Interviewer: How does a binder cover a site where aromatic rings, prolines and methionines lie among charged and polar groups? Our target is a bacterial addiction module antidote protein of the HigA family, and the binder is a helical, 92-residue minibinder.

Target: MAMHNPPHPGEFIQATYMDPFDLNFRYLARQLDVAASTLNRVLKTQSGVSPEMALRLSKALGRSPESWLSM

Starting binder: SLKEAIEVLLKSIEVAKKLGDIFFDMMELVRNVGKMELKDAEKIAEEKKEAFDKLKKGVEKNPKLKGFKRALEIVESFIDNFLKDVRKAIAN

In silico complex, binder last:
Amino acid sequence: MAMHNPPHPGEFIQATYMDPFDLNFRYLARQLDVAASTLNRVLKTQSGVSPEMALRLSKALGRSPESWLSM
Amino acid sequence: SLKEAIEVLLKSIEVAKKLGDIFFDMMELVRNVGKMELKDAEKIAEEKKEAFDKLKKGVEKNPKLKGFKRALEIVESFIDNFLKDVRKAIAN
Repeated sequence: MAMHNPPHPGEFIQATYMDPFDLNFRYLARQLDVAASTLNRVLKTQSGVSPEMALRLSKALGRSPESWLSM
Repeated sequence: SLKEAIEVLLKSIEVAKKLGDIFFDMMELVRNVGKMELKDAEKIAEEKKEAFDKLKKGVEKNPKLKGFKRALEIVESFIDNFLKDVRKAIAN
């Protein structure tokens, strides 16, 4: 079955967890305990969600790491 | 006021949670669609569309929640595209 691609993780994170709360990128990088460049790559759709990033997203934003990995 | 700001924050957290629930349920549906009856996949997506439409109406009524505009577009397009794809496959 031909299917449209699901939304990219970075686009969903930006629109759902950052924009509505006026969170800035440095604040989120600090909460995730990751380098700013690493977070920027995910948010700019240049990287997928790694196992380590999935764990950090789970801790900061909720849901299971498996949910974040499957994006 | 501080009370109003807290109320908007709590409502925003609720909206983000509901959007997340819908989004990740749709991701799971996408992952499973090849292993299920297409009419069952359609029914699940229609239930998500109904839940999404109720959430969208509530968000659009409140100007303090307009920061969710892009999130609503993303999730709506995801559900609508999935329904289009599944219905096309059912028709063929």

Designer: It has to shield the greasy surfaces from water without stranding the polar groups. All the structures and binding changes here come from computational predictions, with nothing measured.

Interviewer: Will A89->S let the binder engage the target more strongly?

Designer: No, about as strongly, by prediction. Either side chain, near the end of helix 3, rests against target M1. The starting design remains the parent sequence, the best so far, on which the next round builds.

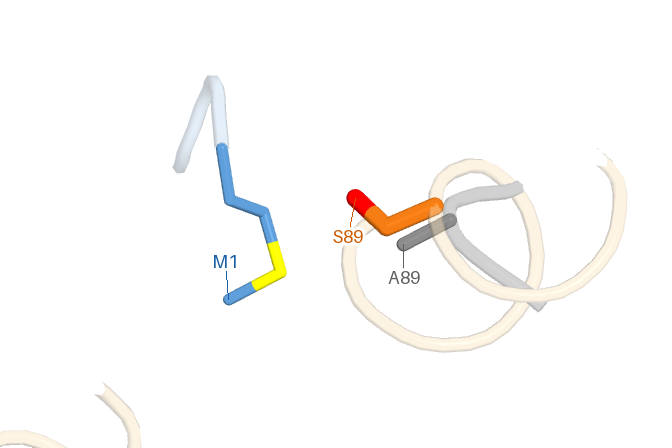
A89->S beside target M1, with the old side chain gray, the new one orange and the target blue. These views use one predicted model apiece and draw its polar contacts as dashes; the text counts only contacts that most of the models share.

Interviewer: Is F24->L + N81->S + D85->E expected to keep, gain or lose binding?

Designer: It is expected to lose binding. In the parent sequence, F24 in helix 1 sits against target R63, S67, W68 and M71, while N81 and D85 in helix 3 meet target H4. The variant cannot be placed reliably, and no single substitution can be blamed.

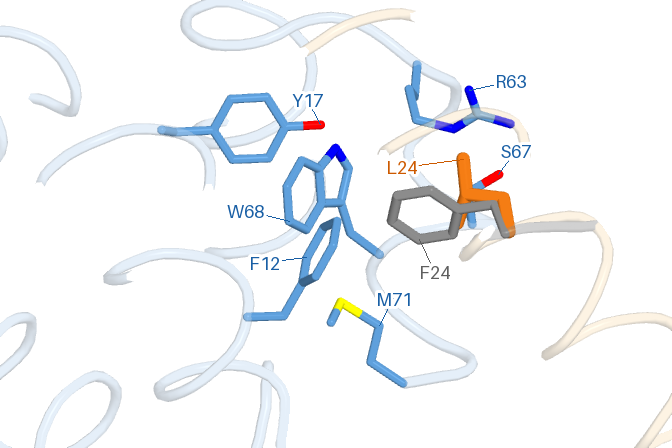
F24->L, overlaid on the parent's pose, with target R63, S67, W68 and M71.

Interviewer: If I drop A16->K, do I miss a better binder?

Designer: Yes, keep it; predicted binding is far better, and this becomes the parent sequence. Like alanine, the helix 1 lysine lies against target Y17 and F21. Elsewhere, binder I13 loses target F21, and binder R31 loses a hydrogen bond to target S70, so the contacts don't explain the gain. Perhaps lysine's long stem covers the rings better while its charged tip stays in water.

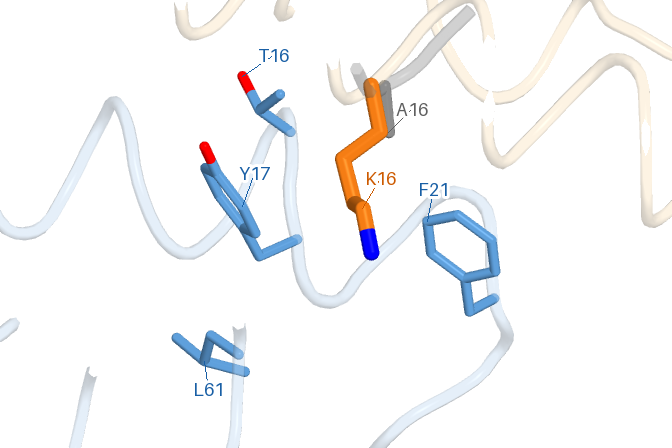
A16->K with target T16, Y17 and F21.

Interviewer: Will K17->A + G20->A + V30->S strengthen binding?

Designer: No, the modelled strength is about the same. Along helix 1, A20 settles against target Y17, position 17 gives up a marginal contact with target R63, and binder positions 30 and 33 lose target M3. Gains and losses may cancel, and the set is not carried forward.

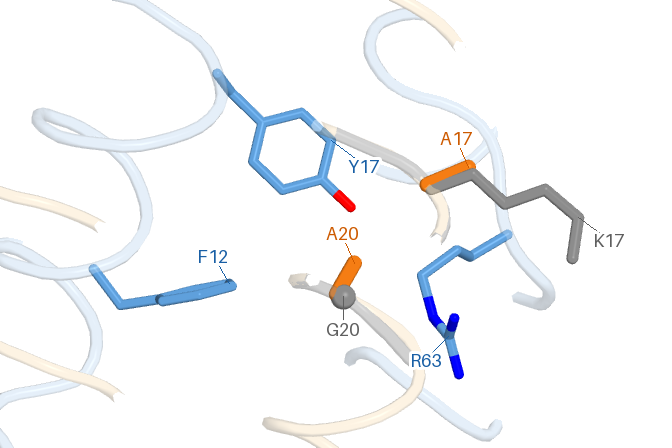
G20->A and K17->A with target F12, Y17 and R63.

Interviewer: Should K16->A + M27->Y + D85->E keep, gain or lose binding?

Designer: A large loss is predicted, with no dependable bound arrangement. Undoing the helpful lysine probably contributes, but the round also alters binder M27, against target P6, and binder D85, which hydrogen-bonds to target H4.

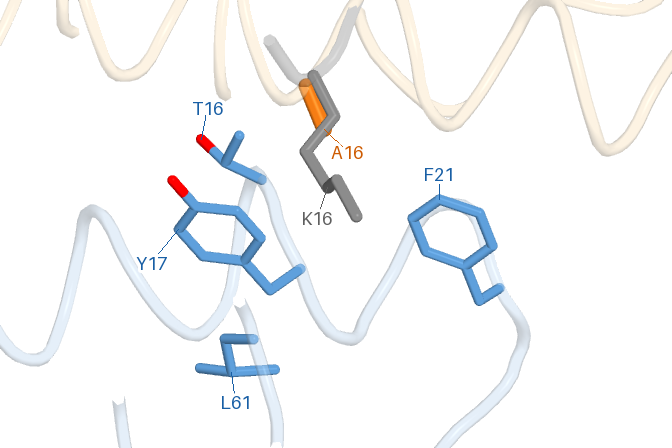
K16->A with target T16, Y17 and F21.

Interviewer: Would skipping V30->Y + N81->I + D85->Y mean missing an improvement?

Designer: No, drop it; computed binding declines. Binder Y30 shifts from target M3 to P6, and binder I81 only grazes target M3 and H4. Binder Y85 meets target M1, giving up aspartate's hydrogen bonds to the H4 backbone and side chain. That loss is a plausible cause, though it isn't isolated.

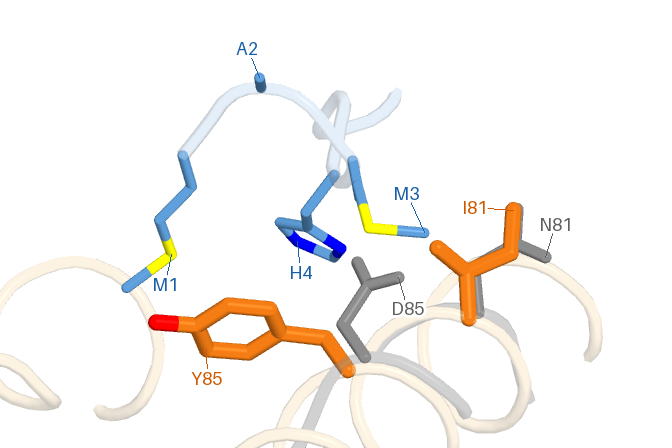
D85->Y and N81->I with target M1, M3 and H4.

Interviewer: Will F24->L alone give a stronger hold?

Designer: No, a far weaker one is predicted, and the binder's placement becomes uncertain. Leucine is still hydrophobic, so I infer that the patch formed by target R63, S67, W68 and M71 prefers phenylalanine's broad, flat ring.

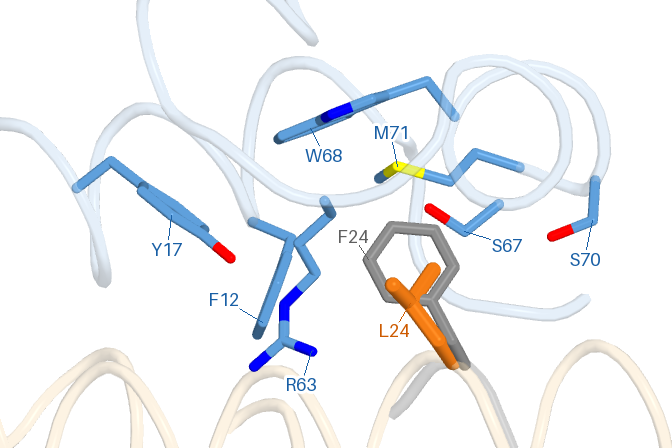
F24->L with target R63, S67, W68 and M71.

Interviewer: What is expected of F68->M + R70->F + F82->H: binding kept, gained or lost?

Designer: Lost, by a wide predicted margin. On the parent's helix 3, F68 covers target P20 and F21, R70 forms a salt bridge with target E11, and F82 meets target M3. Without a trustworthy complex, I can't say which contacts survive.

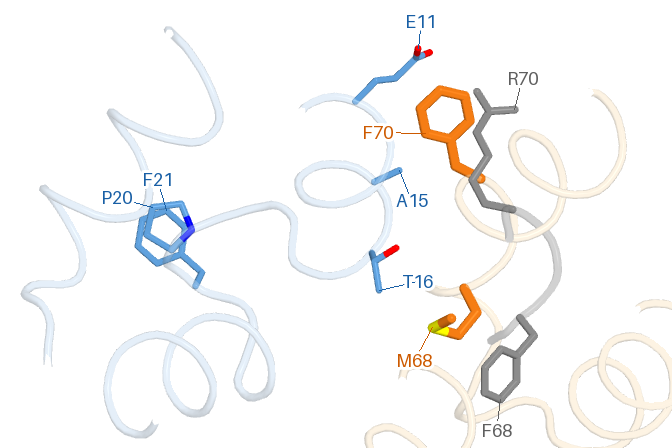
R70->F and F68->M with target E11, A15, P20 and F21.

Interviewer: Do I pass up a better binder by leaving out L38->W?

Designer: No, it is modelled to bind about the same. Leucine in helix 2 touches target M1, whereas tryptophan finds no lasting partner, and binder V33 loses target M1 and M3. These contacts at the target's tip appear dispensable. The parent sequence stands.

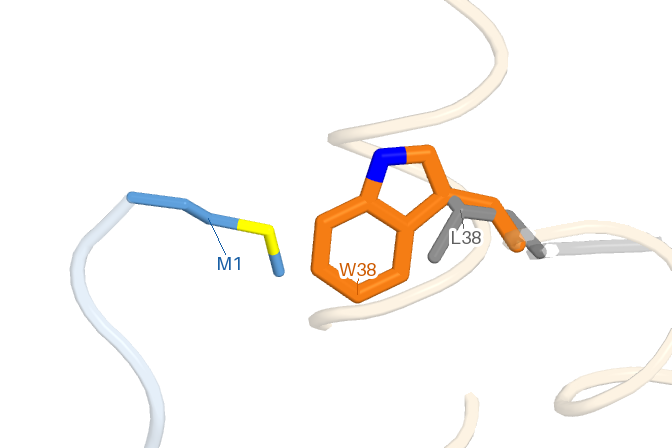
L38->W with target M1.

Interviewer: Will K16->L + F24->S + F68->I engage the target more strongly?

Designer: No, far less strongly in the prediction, which gives no reliable docking. The substitutions remove the lysine beside target Y17 and the rings beside target W68 and P20. Given the leucine result at binder position 24, a small polar serine there is one suspect.

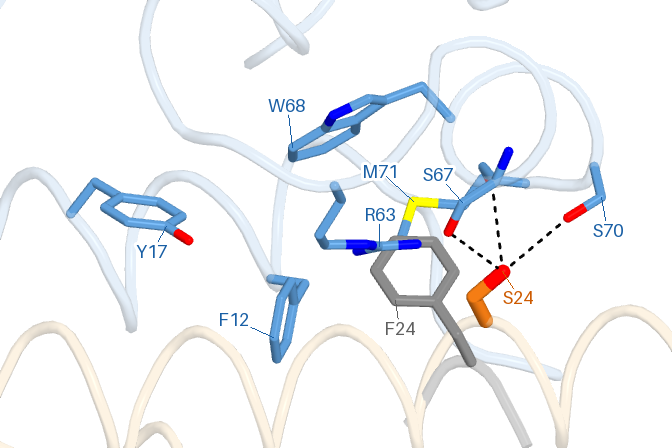
F24->S with target R63, S67, W68 and M71.

Interviewer: Is F68->Q likely to keep, gain or lose binding?

Designer: It is predicted to lose a great deal, leaving the bound position unclear. The binder's phenylalanine lies on target P20 and F21, and both proline and aromatic rings make good partners for it. Flexible, polar glutamine presumably cannot replace that surface.

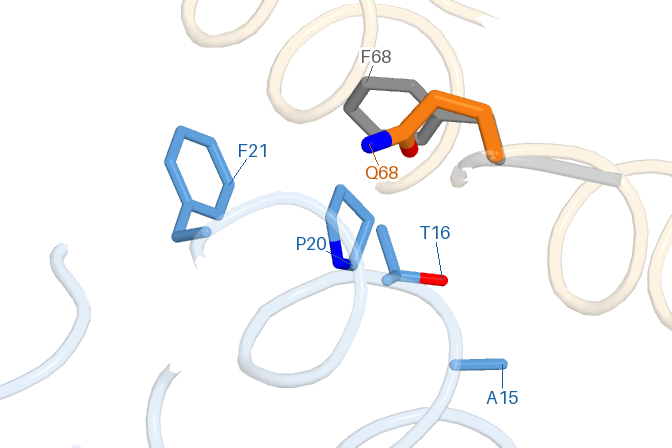
F68->Q, overlaid on the parent's pose, with target P20 and F21.

Interviewer: Suppose I drop L19->Y + G67->V + F78->N. Is a better binder lost?

Designer: No, drop it; predicted binding falls sharply, and no convincing complex emerges. In the parent sequence, L19 meets target T16, G67 skims target A15 and P20, and F78 covers target P6 and P7. Crowding from the larger residues or loss of the ring could each be responsible.

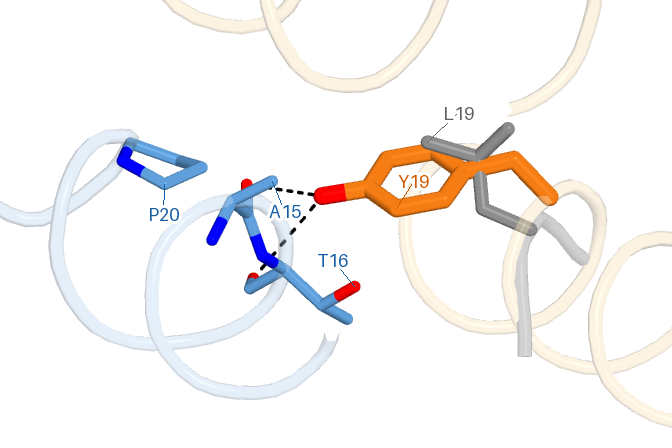
L19->Y with target A15, T16 and P20.

Interviewer: Will R70->L tighten binding?

Designer: No, computed binding is about level, so arginine stays. Leucine keeps the contact with target A15 but gives up the salt bridge to target E11. That pair seems to add little, as often happens when water competes for the charges.

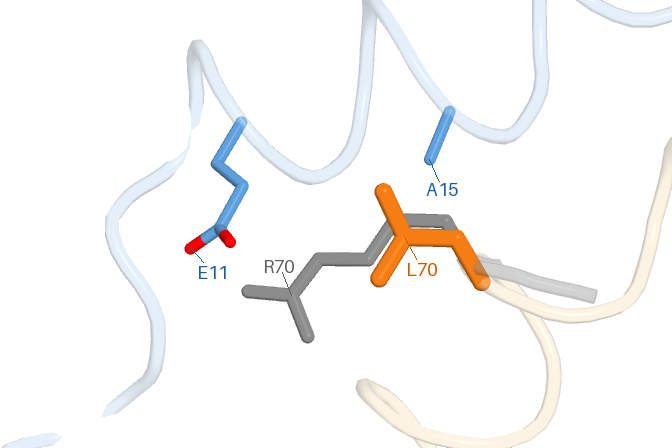
R70->L with target E11 and A15.

Interviewer: Does K16->L alone keep, gain or lose binding?

Designer: It is expected to lose binding. Leucine still meets target Y17 and F21 and adds T16, but binder L19 loses T16, and binder R31 loses its hydrogen bond to the target S70 backbone. Since both alanine and leucine trail lysine, its reach or its charge may be what counts.

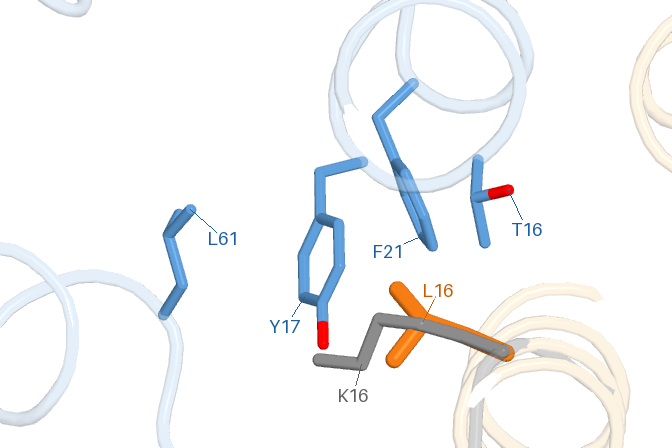
K16->L with target T16, Y17 and F21.

Interviewer: Would dropping L2->P + G20->A + A71->S cost me a better binder?

Designer: Yes, keep it; it is predicted to bind better and becomes the parent sequence. S71 in helix 3 stays against target A15 and T16 and adds a hydrogen bond to T16, although binder L19 loses that threonine. Binder A20 sets a methyl group against target Y17, while position 2 has no steady contact either way. The hydrogen bond is an appealing explanation, since G20->A also appeared in a neutral round, but no substitution here is isolated.

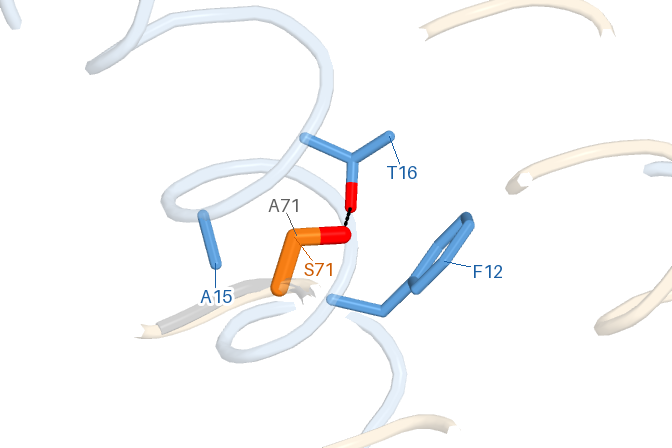
A71->S with target F12, A15 and T16.

Interviewer: Will E37->N make the binder hold more strongly?

Designer: No, about as strongly, as modelled. This loop position makes no persistent target contact with or without its charge, and the substitution is left behind.

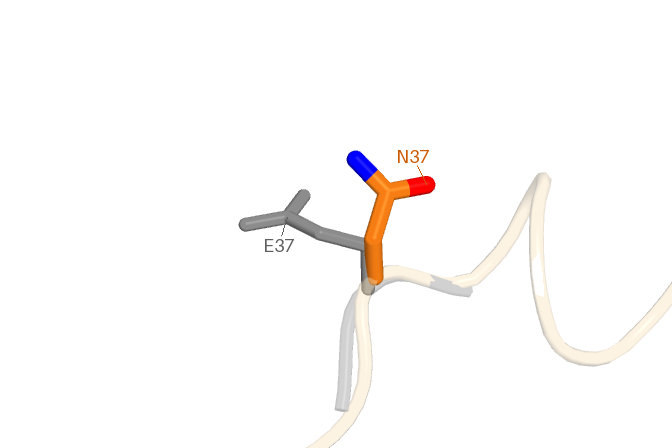
E37->N, with no target residue near enough to draw.

Interviewer: Should I expect V15->T to keep, gain or lose binding?

Designer: Expect it to keep binding. Neither valine nor the similarly shaped threonine steadily engages the target from this spot in helix 1. The parent sequence is unchanged.

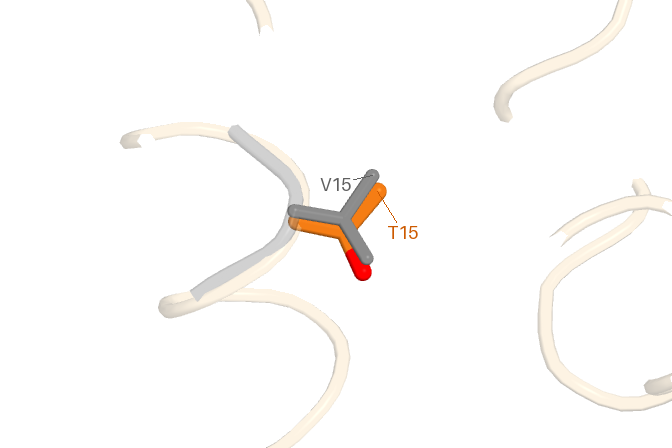
V15->T, with no target residue near enough to draw.

Interviewer: If V30->S comes off the panel, am I missing a better binder?

Designer: No, predicted binding is about the same, so valine stays. Serine leaves target M3 and just brushes P6, and binder V33 also loses M3. This end of helix 1 apparently contributes little through that methionine.

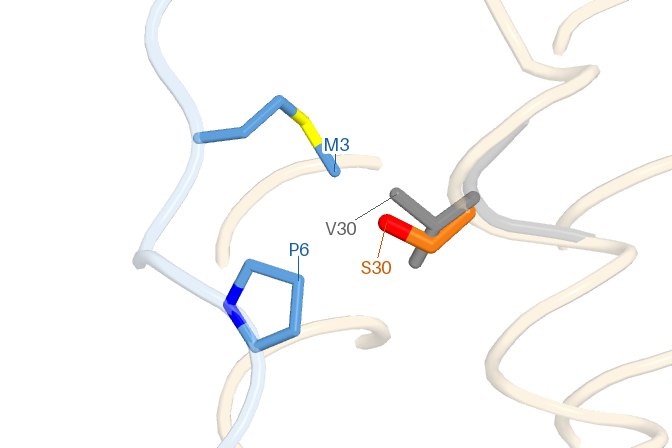
V30->S with target M3 and P6.

Interviewer: Which design comes out best overall?

Designer: The one carrying L2->P + A16->K + G20->A + A71->S. It is predicted to bind far better than the start, with a confidently modelled interface.

Final binder: SPKEAIEVLLKSIEVKKKLADIFFDMMELVRNVGKMELKDAEKIAEEKKEAFDKLKKGVEKNPKLKGFKRSLEIVESFIDNFLKDVRKAIAN

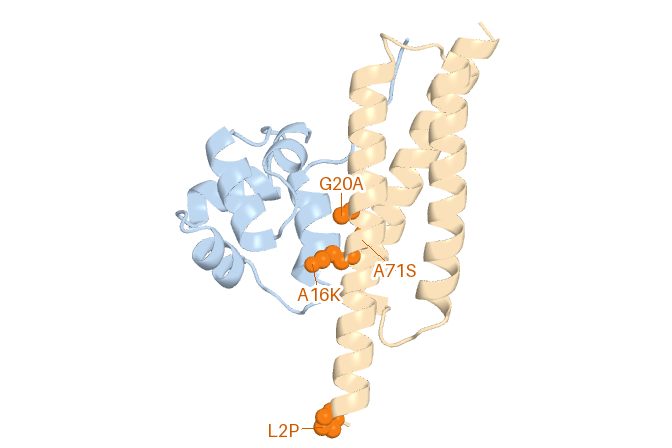
The final complex, with the target pale blue, the binder pale orange and side chains that differ from the start as orange spheres.

Interviewer: What does this target want from a binder?

Designer: The predictions favor an interface carried by helices 1 and 3. The clearest preferences are phenylalanine at binder position 24, against target W68 and its neighbors, phenylalanine at 68, against target P20 and F21, and lysine at 16, across target Y17 and F21. Avoid leucine at 24, glutamine at 68, and alanine or leucine at 16.

With less certainty, because these positions changed only in groups, the predictions favor a small alanine at 20, a serine at 71 bonding to target T16, a ring at 78 over target P6 and P7, and an aspartate at 85 bonding to target H4. The substitutions tried singly at binder positions 15, 30, 37, 38, 70 and 89 make little predicted difference, so preserve the aromatic anchors and the lysine first.